# Side-chain edits in a minibinder for a DUF413 protein

The target, a DUF413 domain-containing protein from Alteromonadales: MPLVHGFIFENKFYDDTHFPHGFGKTGDFTIAEAEILTDIGRRLHMLEQEVCTPTNEVEKQFSQMCKEQSEGQTRIELLWQKYRRLTVYKPFHNLNGGRAA

The starting binder, a helical design of 92 residues: SIEELYEILDRAERGEESLDMEMTRFFQAFYNFAEENREKYGDEIIKRFLILNRVEVELVRRARREGISEDELRREIVREARELIEEFERRQ

The predicted pose of the binder on its target:
Amino acid sequence: MPLVHGFIFENKFYDDTHFPHGFGKTGDFTIAEAEILTDIGRRLHMLEQEVCTPTNEVEKQFSQMCKEQSEGQTRIELLWQKYRRLTVYKPFHNLNGGRAA
Amino acid sequence: SIEELYEILDRAERGEESLDMEMTRFFQAFYNFAEENREKYGDEIIKRFLILNRVEVELVRRARREGISEDELRREIVREARELIEEFERRQ
């Protein structure tokens, strides 16, 4: 079974909503980061959503980070946290600055 | 092989590509080596892989905090990686 940095390769990972031209085109990710995210982002997402079981210590550590919401300890863990911060956190109330008051 | 890991570190030290790309190749090779030798070395080799990942993360953070050059960061990361692998070899 092919492993990329300890994670099972599923399918290429894309996010057409936030990165319609690929992860490497916005200045948010290095070339290496974009390649890694494309290769294993789907597996990382599956582990975070708990729709698969970790198969080794690398995946178990990643999954534990997600469950505990702890700070990432590896390049991959920090990369995923960066991606999630760029795509999932949308504090609508903060964006509207001037409250309805 | 372990010789492949040392060869990648030598290339990383010379700076032929960005440090980020060289360390990406190194960690992939290290993980491959650990999996190929899992029956022989057990969990210890994977634990060293994870320790080195954490060391690299902390060195990058320190370099950003202290304004350490990429060349100096590169040397520090490569040195730590060599020391960890050499220590692992000595324990075998």

The binder's second and third helices face a site made of target loops (Leu3 to Gly6, Thr30, Glu71 to Thr74) and helical residues, including Ile31, Ala32, Ile36, Glu57, Val58, Gln61, Arg75 and Leu78. Every structure and outcome here is computed, and none is measured. Each step makes one binder edit and is compared with the parent sequence, the best design up to that point.

## Isoleucine in place of Glu56

What happens when this third-helix glutamate becomes hydrophobic?

Predicted binding is far weaker. Glu56 lies against the target's Arg75 and forms a salt bridge with it, whereas the variant cannot be placed reliably on the target. Isoleucine has no charge to offer the arginine, which probably explains the loss.

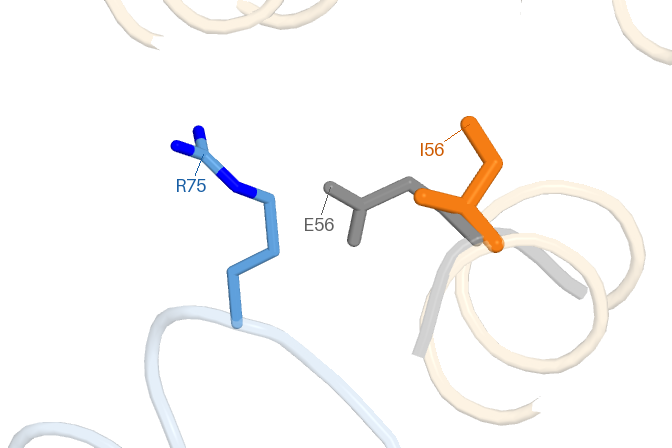
Isoleucine (orange) in place of Glu56 (gray) near the target's Arg75 (blue), with the variant laid onto the parent's pose. In every panel, a dashed line is a polar contact in that particular model; the description keeps to bonds found in a majority of the models.

## Methionine in place of Val57

How does a longer side chain fare one position along?

It comes out behind in the prediction. Val57 rests against the target's Gln73, Thr74 and Leu78; methionine keeps the last two and trades Gln73 for Arg75. Compact, branched valine may fit this surface better than a flexible chain.

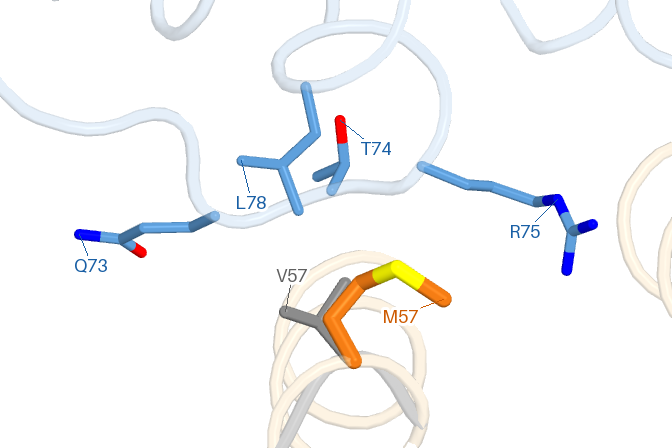
Methionine in place of Val57, with the target's Gln73, Thr74, Arg75 and Leu78.

## Phenylalanine in place of Asn53

What does an aromatic ring do here on the third helix?

The predicted effect is strongly negative. Asn53 sits against the target's Thr74, but with phenylalanine no dependable binding arrangement emerges. The ring may be too bulky and nonpolar for this spot.

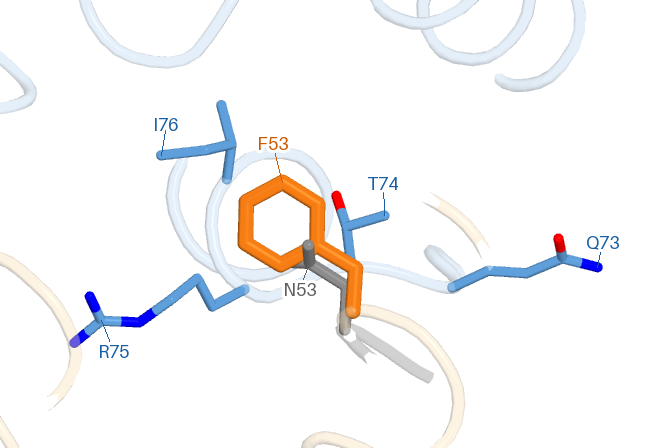
Phenylalanine in place of Asn53, with the target's Gln73 through Ile76.

## Aspartate in place of Thr24

How does an added negative charge on the second helix fare?

Predicted affinity is about the same. Thr24 contacts the target's Ala32 and Ile36 and hydrogen-bonds to Arg75, while aspartate only grazes His5, Ile36 and Arg75. The binder's Asp20 also stops packing against target Thr30, and its Glu35 leaves target Leu3. The contacts do not explain why this costs so little, and the edit is not kept.

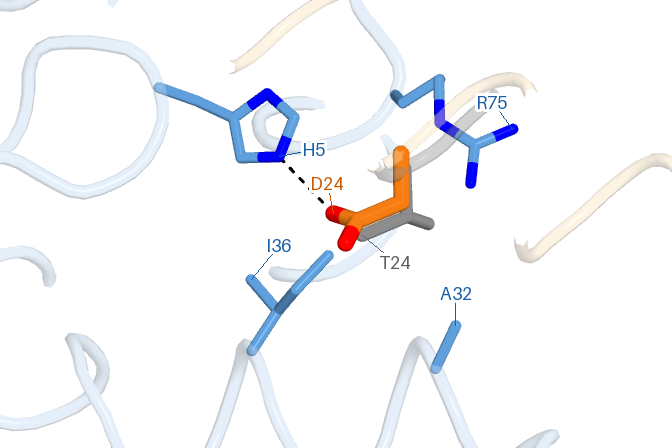
Aspartate in place of Thr24, with the target's His5, Ala32, Ile36 and Arg75.

## Serine in place of Leu50

What follows when this third-helix leucine becomes small and polar?

The edit is predicted to destabilize the complex severely. Leu50 covers the target's Glu57, Val58 and Gln61, and the serine variant has no trustworthy modelled position. Serine probably cannot replace that hydrophobic cover.

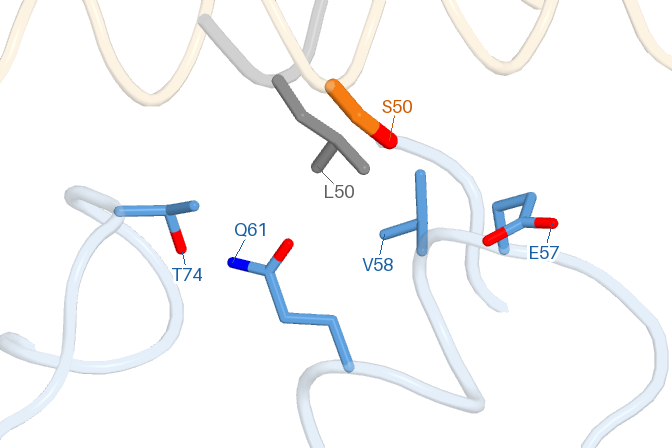
Serine in place of Leu50, with the target's Glu57, Val58, Gln61 and Thr74.

## Leucine in place of Asn53

How does an aliphatic side chain compare with asparagine?

Predicted affinity is lower. Leucine still meets the target's Thr74, but the binder's Asp20 and Glu56 lose their packing against target Thr30 and Arg75, respectively. Together with phenylalanine, this suggests that the position prefers something small and polar.

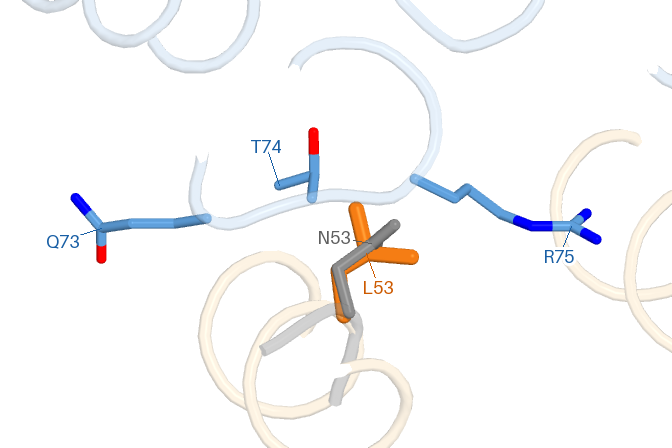
Leucine in place of Asn53, with the target's Gln73, Thr74 and Arg75.

## Lysine in place of Glu56

What does reversing this charge do?

The variant comes out far behind in the prediction. Glutamate's salt bridge to the target's Arg75 is no longer possible, and the modelled placement becomes uncertain. Lysine may repel the arginine, but neutral isoleucine also fares very poorly, so the missing acid is the likely common cause.

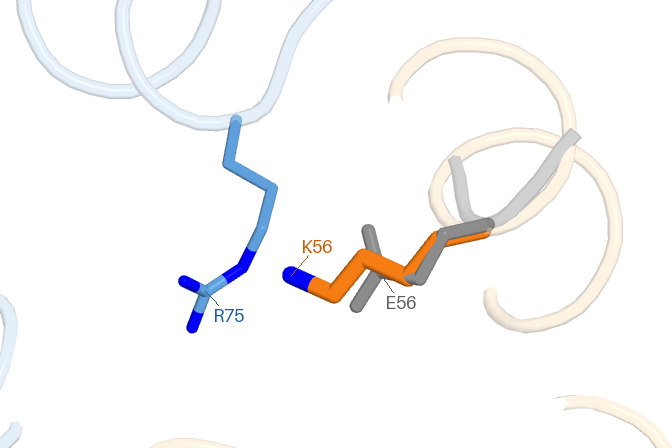
Lysine in place of Glu56 near the target's Arg75, with the variant laid onto the parent's pose.

## Phenylalanine in place of Glu89

What does an aromatic residue near the end of the fourth helix do?

The predicted effect is positive, and this variant becomes the parent sequence. Neither side chain makes lasting contact with the target. Elsewhere, the binder's Thr24 gains a backbone hydrogen bond with target His5, while its Glu35 leaves target Leu3. Any benefit is presumably indirect, and the contacts do not establish its cause.

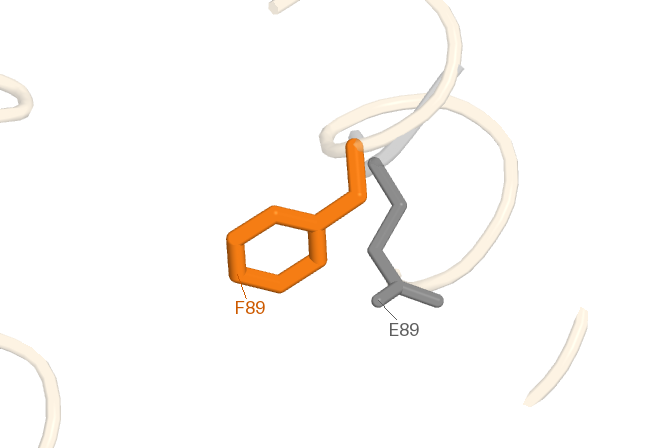
Phenylalanine in place of Glu89, with no target residue close enough to draw.

## Isoleucine in place of Arg61

How does the third helix fare with a hydrophobe at this position?

Predicted binding is weaker. Arg61 lies along the target's Glu71, forms a salt bridge with it and hydrogen-bonds to the backbone of Gly72. Isoleucine holds no steady contact. The binder's Leu50 and Val57 pick up target Gln61 and Arg75, respectively, but apparently cannot make up for the lost polar links.

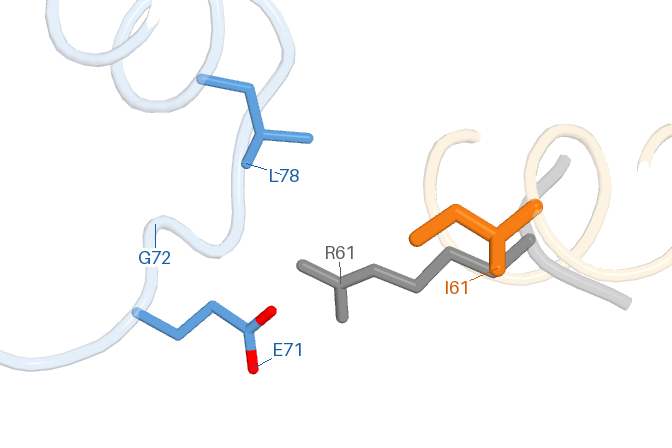
Isoleucine in place of Arg61, with the target's Glu71, Gly72 and Leu78.

## Leucine in place of Ala81

What does extra bulk in the fourth helix do?

It comes out ahead in the prediction and joins Phe89 in the parent sequence. Neither alanine nor leucine engages the target steadily. The binder's Glu35 regains target Leu3, Leu50 packs against target Gln61, and Asn53 hydrogen-bonds to the backbone of target Arg75. Two hydrogen bonds go, from binder Thr24 to target His5 and from binder Arg54 to target Gln73. Leucine may adjust how the binder's helices sit together, though that is an inference.

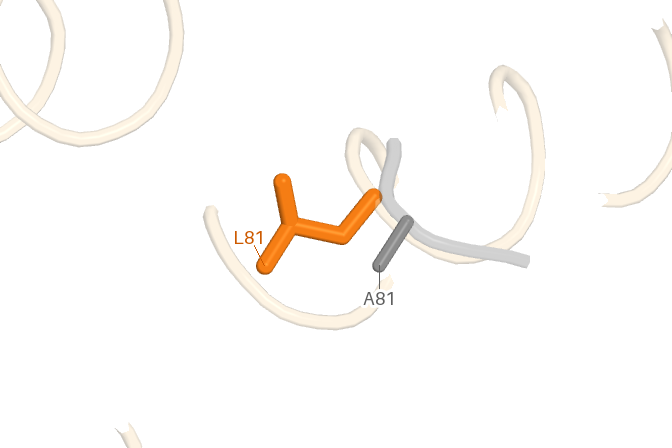
Leucine in place of Ala81, with no target residue close enough to draw.

## Aspartate in place of Thr24, with Leu81 and Phe89

How does this edit fare in the current parent sequence?

Here the predicted effect is negative. Aspartate keeps the target's Ile36 and hydrogen-bonds to His5, but gives up threonine's contact with Ala32 and bond to Arg75. The binder's Met21 leaves target Ile31, while its Arg54 meets target Gln73. Threonine's mix of methyl and hydroxyl may suit the spot, but the earlier neutral result suggests that its advantage depends on the surrounding design.

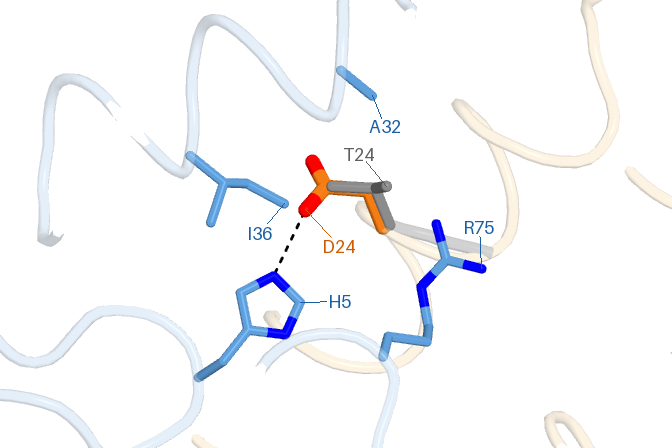
Aspartate in place of Thr24, with the target's His5, Ala32, Ile36 and Arg75.

## Glutamine in place of Lys47

What comes of neutralizing this third-helix lysine?

Predicted binding is essentially unchanged, and the parent sequence stays. Lysine has no persistent target contact and glutamine merely brushes the target's Glu57, so little seems to be at stake.

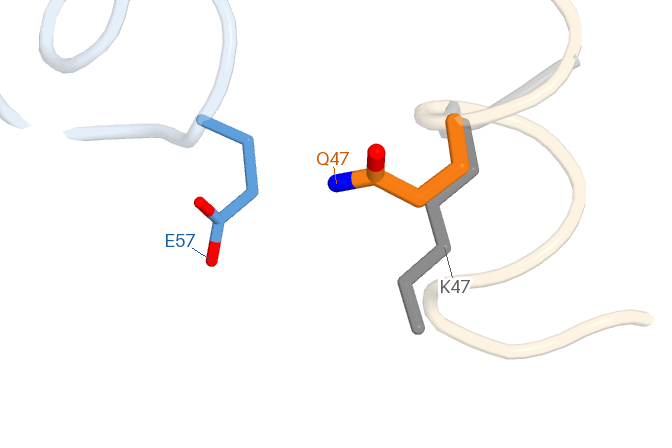
Glutamine in place of Lys47, with the target's Glu57.

## Lysine in place of Asp20

What does a charge reversal on the second helix do?

Predicted affinity is much lower. Asp20 packs against and hydrogen-bonds to the target's Thr30, and holds Arg75 through a salt bridge and a backbone hydrogen bond, despite lying near the like-charged Glu33. Lysine pairs with Glu33 and still touches Thr30, but loses both hydrogen bonds and the bridge to Arg75. The binder's Tyr31 also leaves target Val58. The new salt bridge appears a poor trade for the old network.

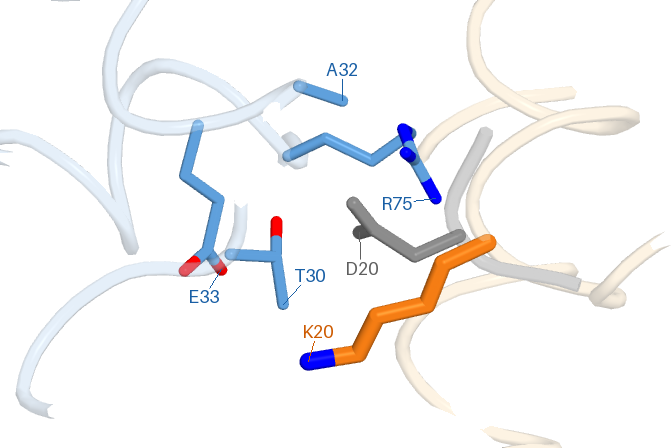
Lysine in place of Asp20, with the target's Thr30, Ala32, Glu33 and Arg75.

## Asparagine in place of Asp20

What if the shape stays similar and the charge goes?

The edit is predicted to destabilize the complex, though less than lysine. Asparagine preserves the hydrogen bonds with the target's Thr30 and Arg75 and removes the like-charge pairing with Glu33. The salt bridge and the packing against Thr30 disappear, as does binder Met21's contact with target Ile31. The negative charge itself therefore seems to matter.

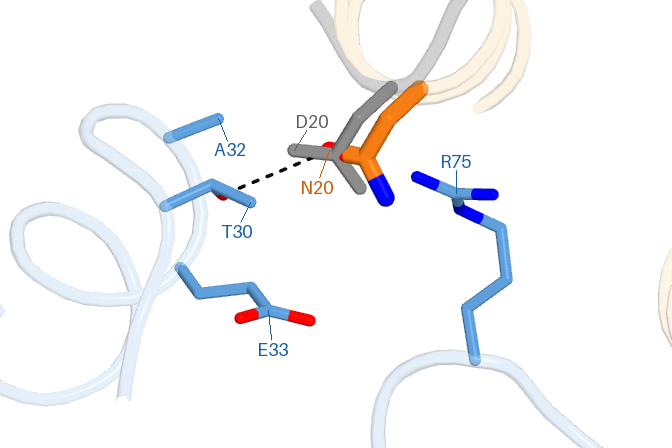
Asparagine in place of Asp20, with the target's Thr30, Ala32, Glu33 and Arg75.

## Tyrosine in place of Arg61

How does a polar aromatic compare with arginine?

Tyrosine comes out behind in the prediction. It hydrogen-bonds to the target's Glu71 but lacks arginine's packing, salt bridge and bond to Gly72, and the binder's Gln28 stops packing against target His5. As with isoleucine, the loss points to a preference for a long, positive side chain.

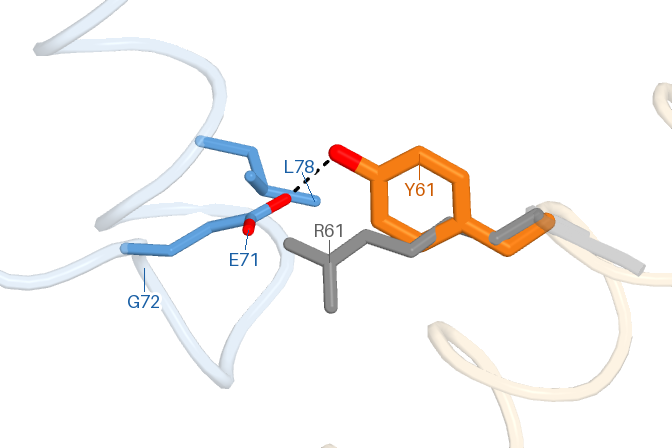
Tyrosine in place of Arg61, with the target's Glu71, Gly72 and Leu78.

## Asparagine in place of Arg38

What does a shorter, neutral residue do at this second-helix position?

The predicted effect is negligible, and the edit is left out. Neither residue stays in touch with the target. The binder's Glu35 loses target Leu3, a contact that comes and goes without tracking the outcomes.

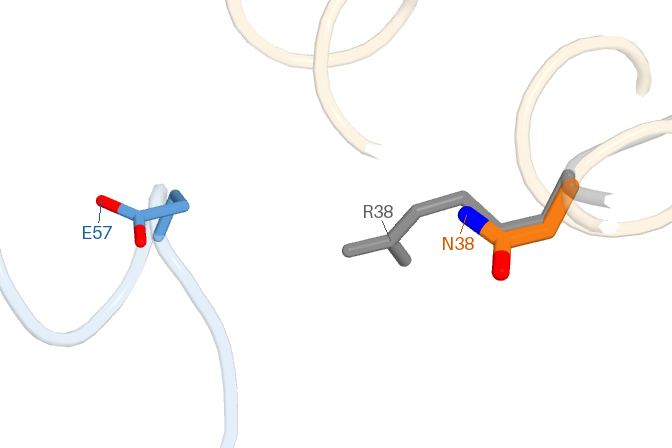
Asparagine in place of Arg38, with the target's Glu57.

## Histidine in place of Asp43

What follows from swapping this third-helix acid for a ring?

Predicted affinity holds about level, so Asp43 stays. Aspartate sits near the target's like-charged Glu57, whereas histidine packs against it. The apparent repulsion may be too mild for its removal to matter.

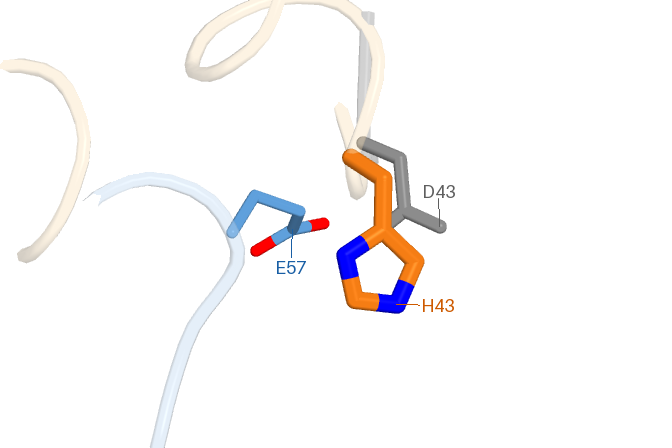
Histidine in place of Asp43, with the target's Glu57.

## Glycine in place of Phe27

What happens when this second-helix side chain is removed?

Predicted binding is much weaker. Phe27 lies against the target's Arg75, while glycine makes only glancing contact with His5. The binder's Gln28 and Glu35 lose their packing against target His5 and Leu3, and its Asn53 loses the bond to Arg75's backbone. The ring probably supports the arginine, and glycine may also loosen the helix.

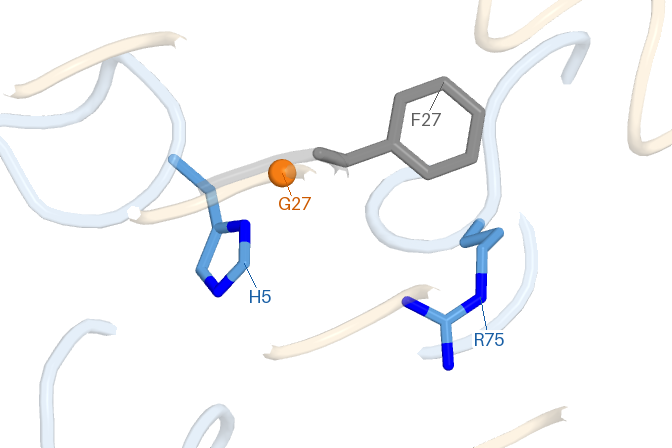
Glycine in place of Phe27, with the target's His5 and Arg75.

## The resulting design

The best design has leucine in place of Ala81 and phenylalanine in place of Glu89. It comes out far ahead of the start in the prediction, with a confidently modelled interface.

Its sequence: SIEELYEILDRAERGEESLDMEMTRFFQAFYNFAEENREKYGDEIIKRFLILNRVEVELVRRARREGISEDELRREIVRELRELIEEFFRRQ

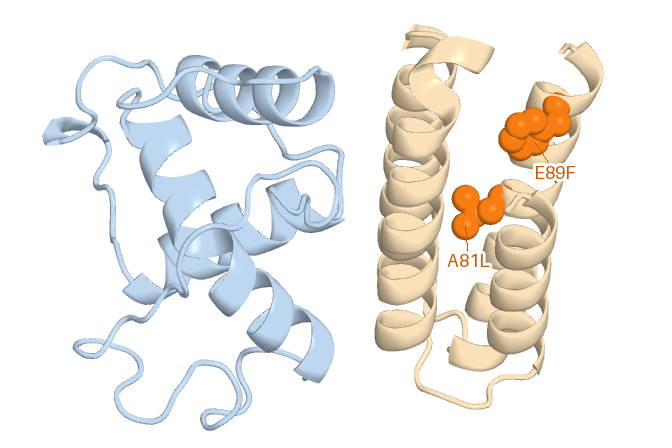
The final complex, with the target in pale blue, the binder in pale orange and the side chains that differ from the start as orange spheres.

## What this target wants from a binder

The predictions favor surrounding the target's Arg75 with acids at binder positions 20 and 56 and an aromatic ring at 27. Along the third helix, they favor hydrophobic Leu50 against target Val58 and Gln61, small polar Asn53 beside target Thr74, compact Val57 by target Leu78, and positive Arg61 paired with target Glu71. Threonine is the safer choice at 24. The binder's Met21, Gln28, Tyr31 and Phe49 also line the modelled interface, but are untested.

The predictions disfavor removing or reversing the charges at 20 and 56, neutralizing 61, stripping down 27 or 50, lengthening 57, and placing larger hydrophobes at 53. Positions 38, 43 and 47 tolerate the edits tried. Both predicted gains come from larger hydrophobic residues at 81 and 89, so the binder's fourth helix deserves attention even though neither residue makes steady contact with the target.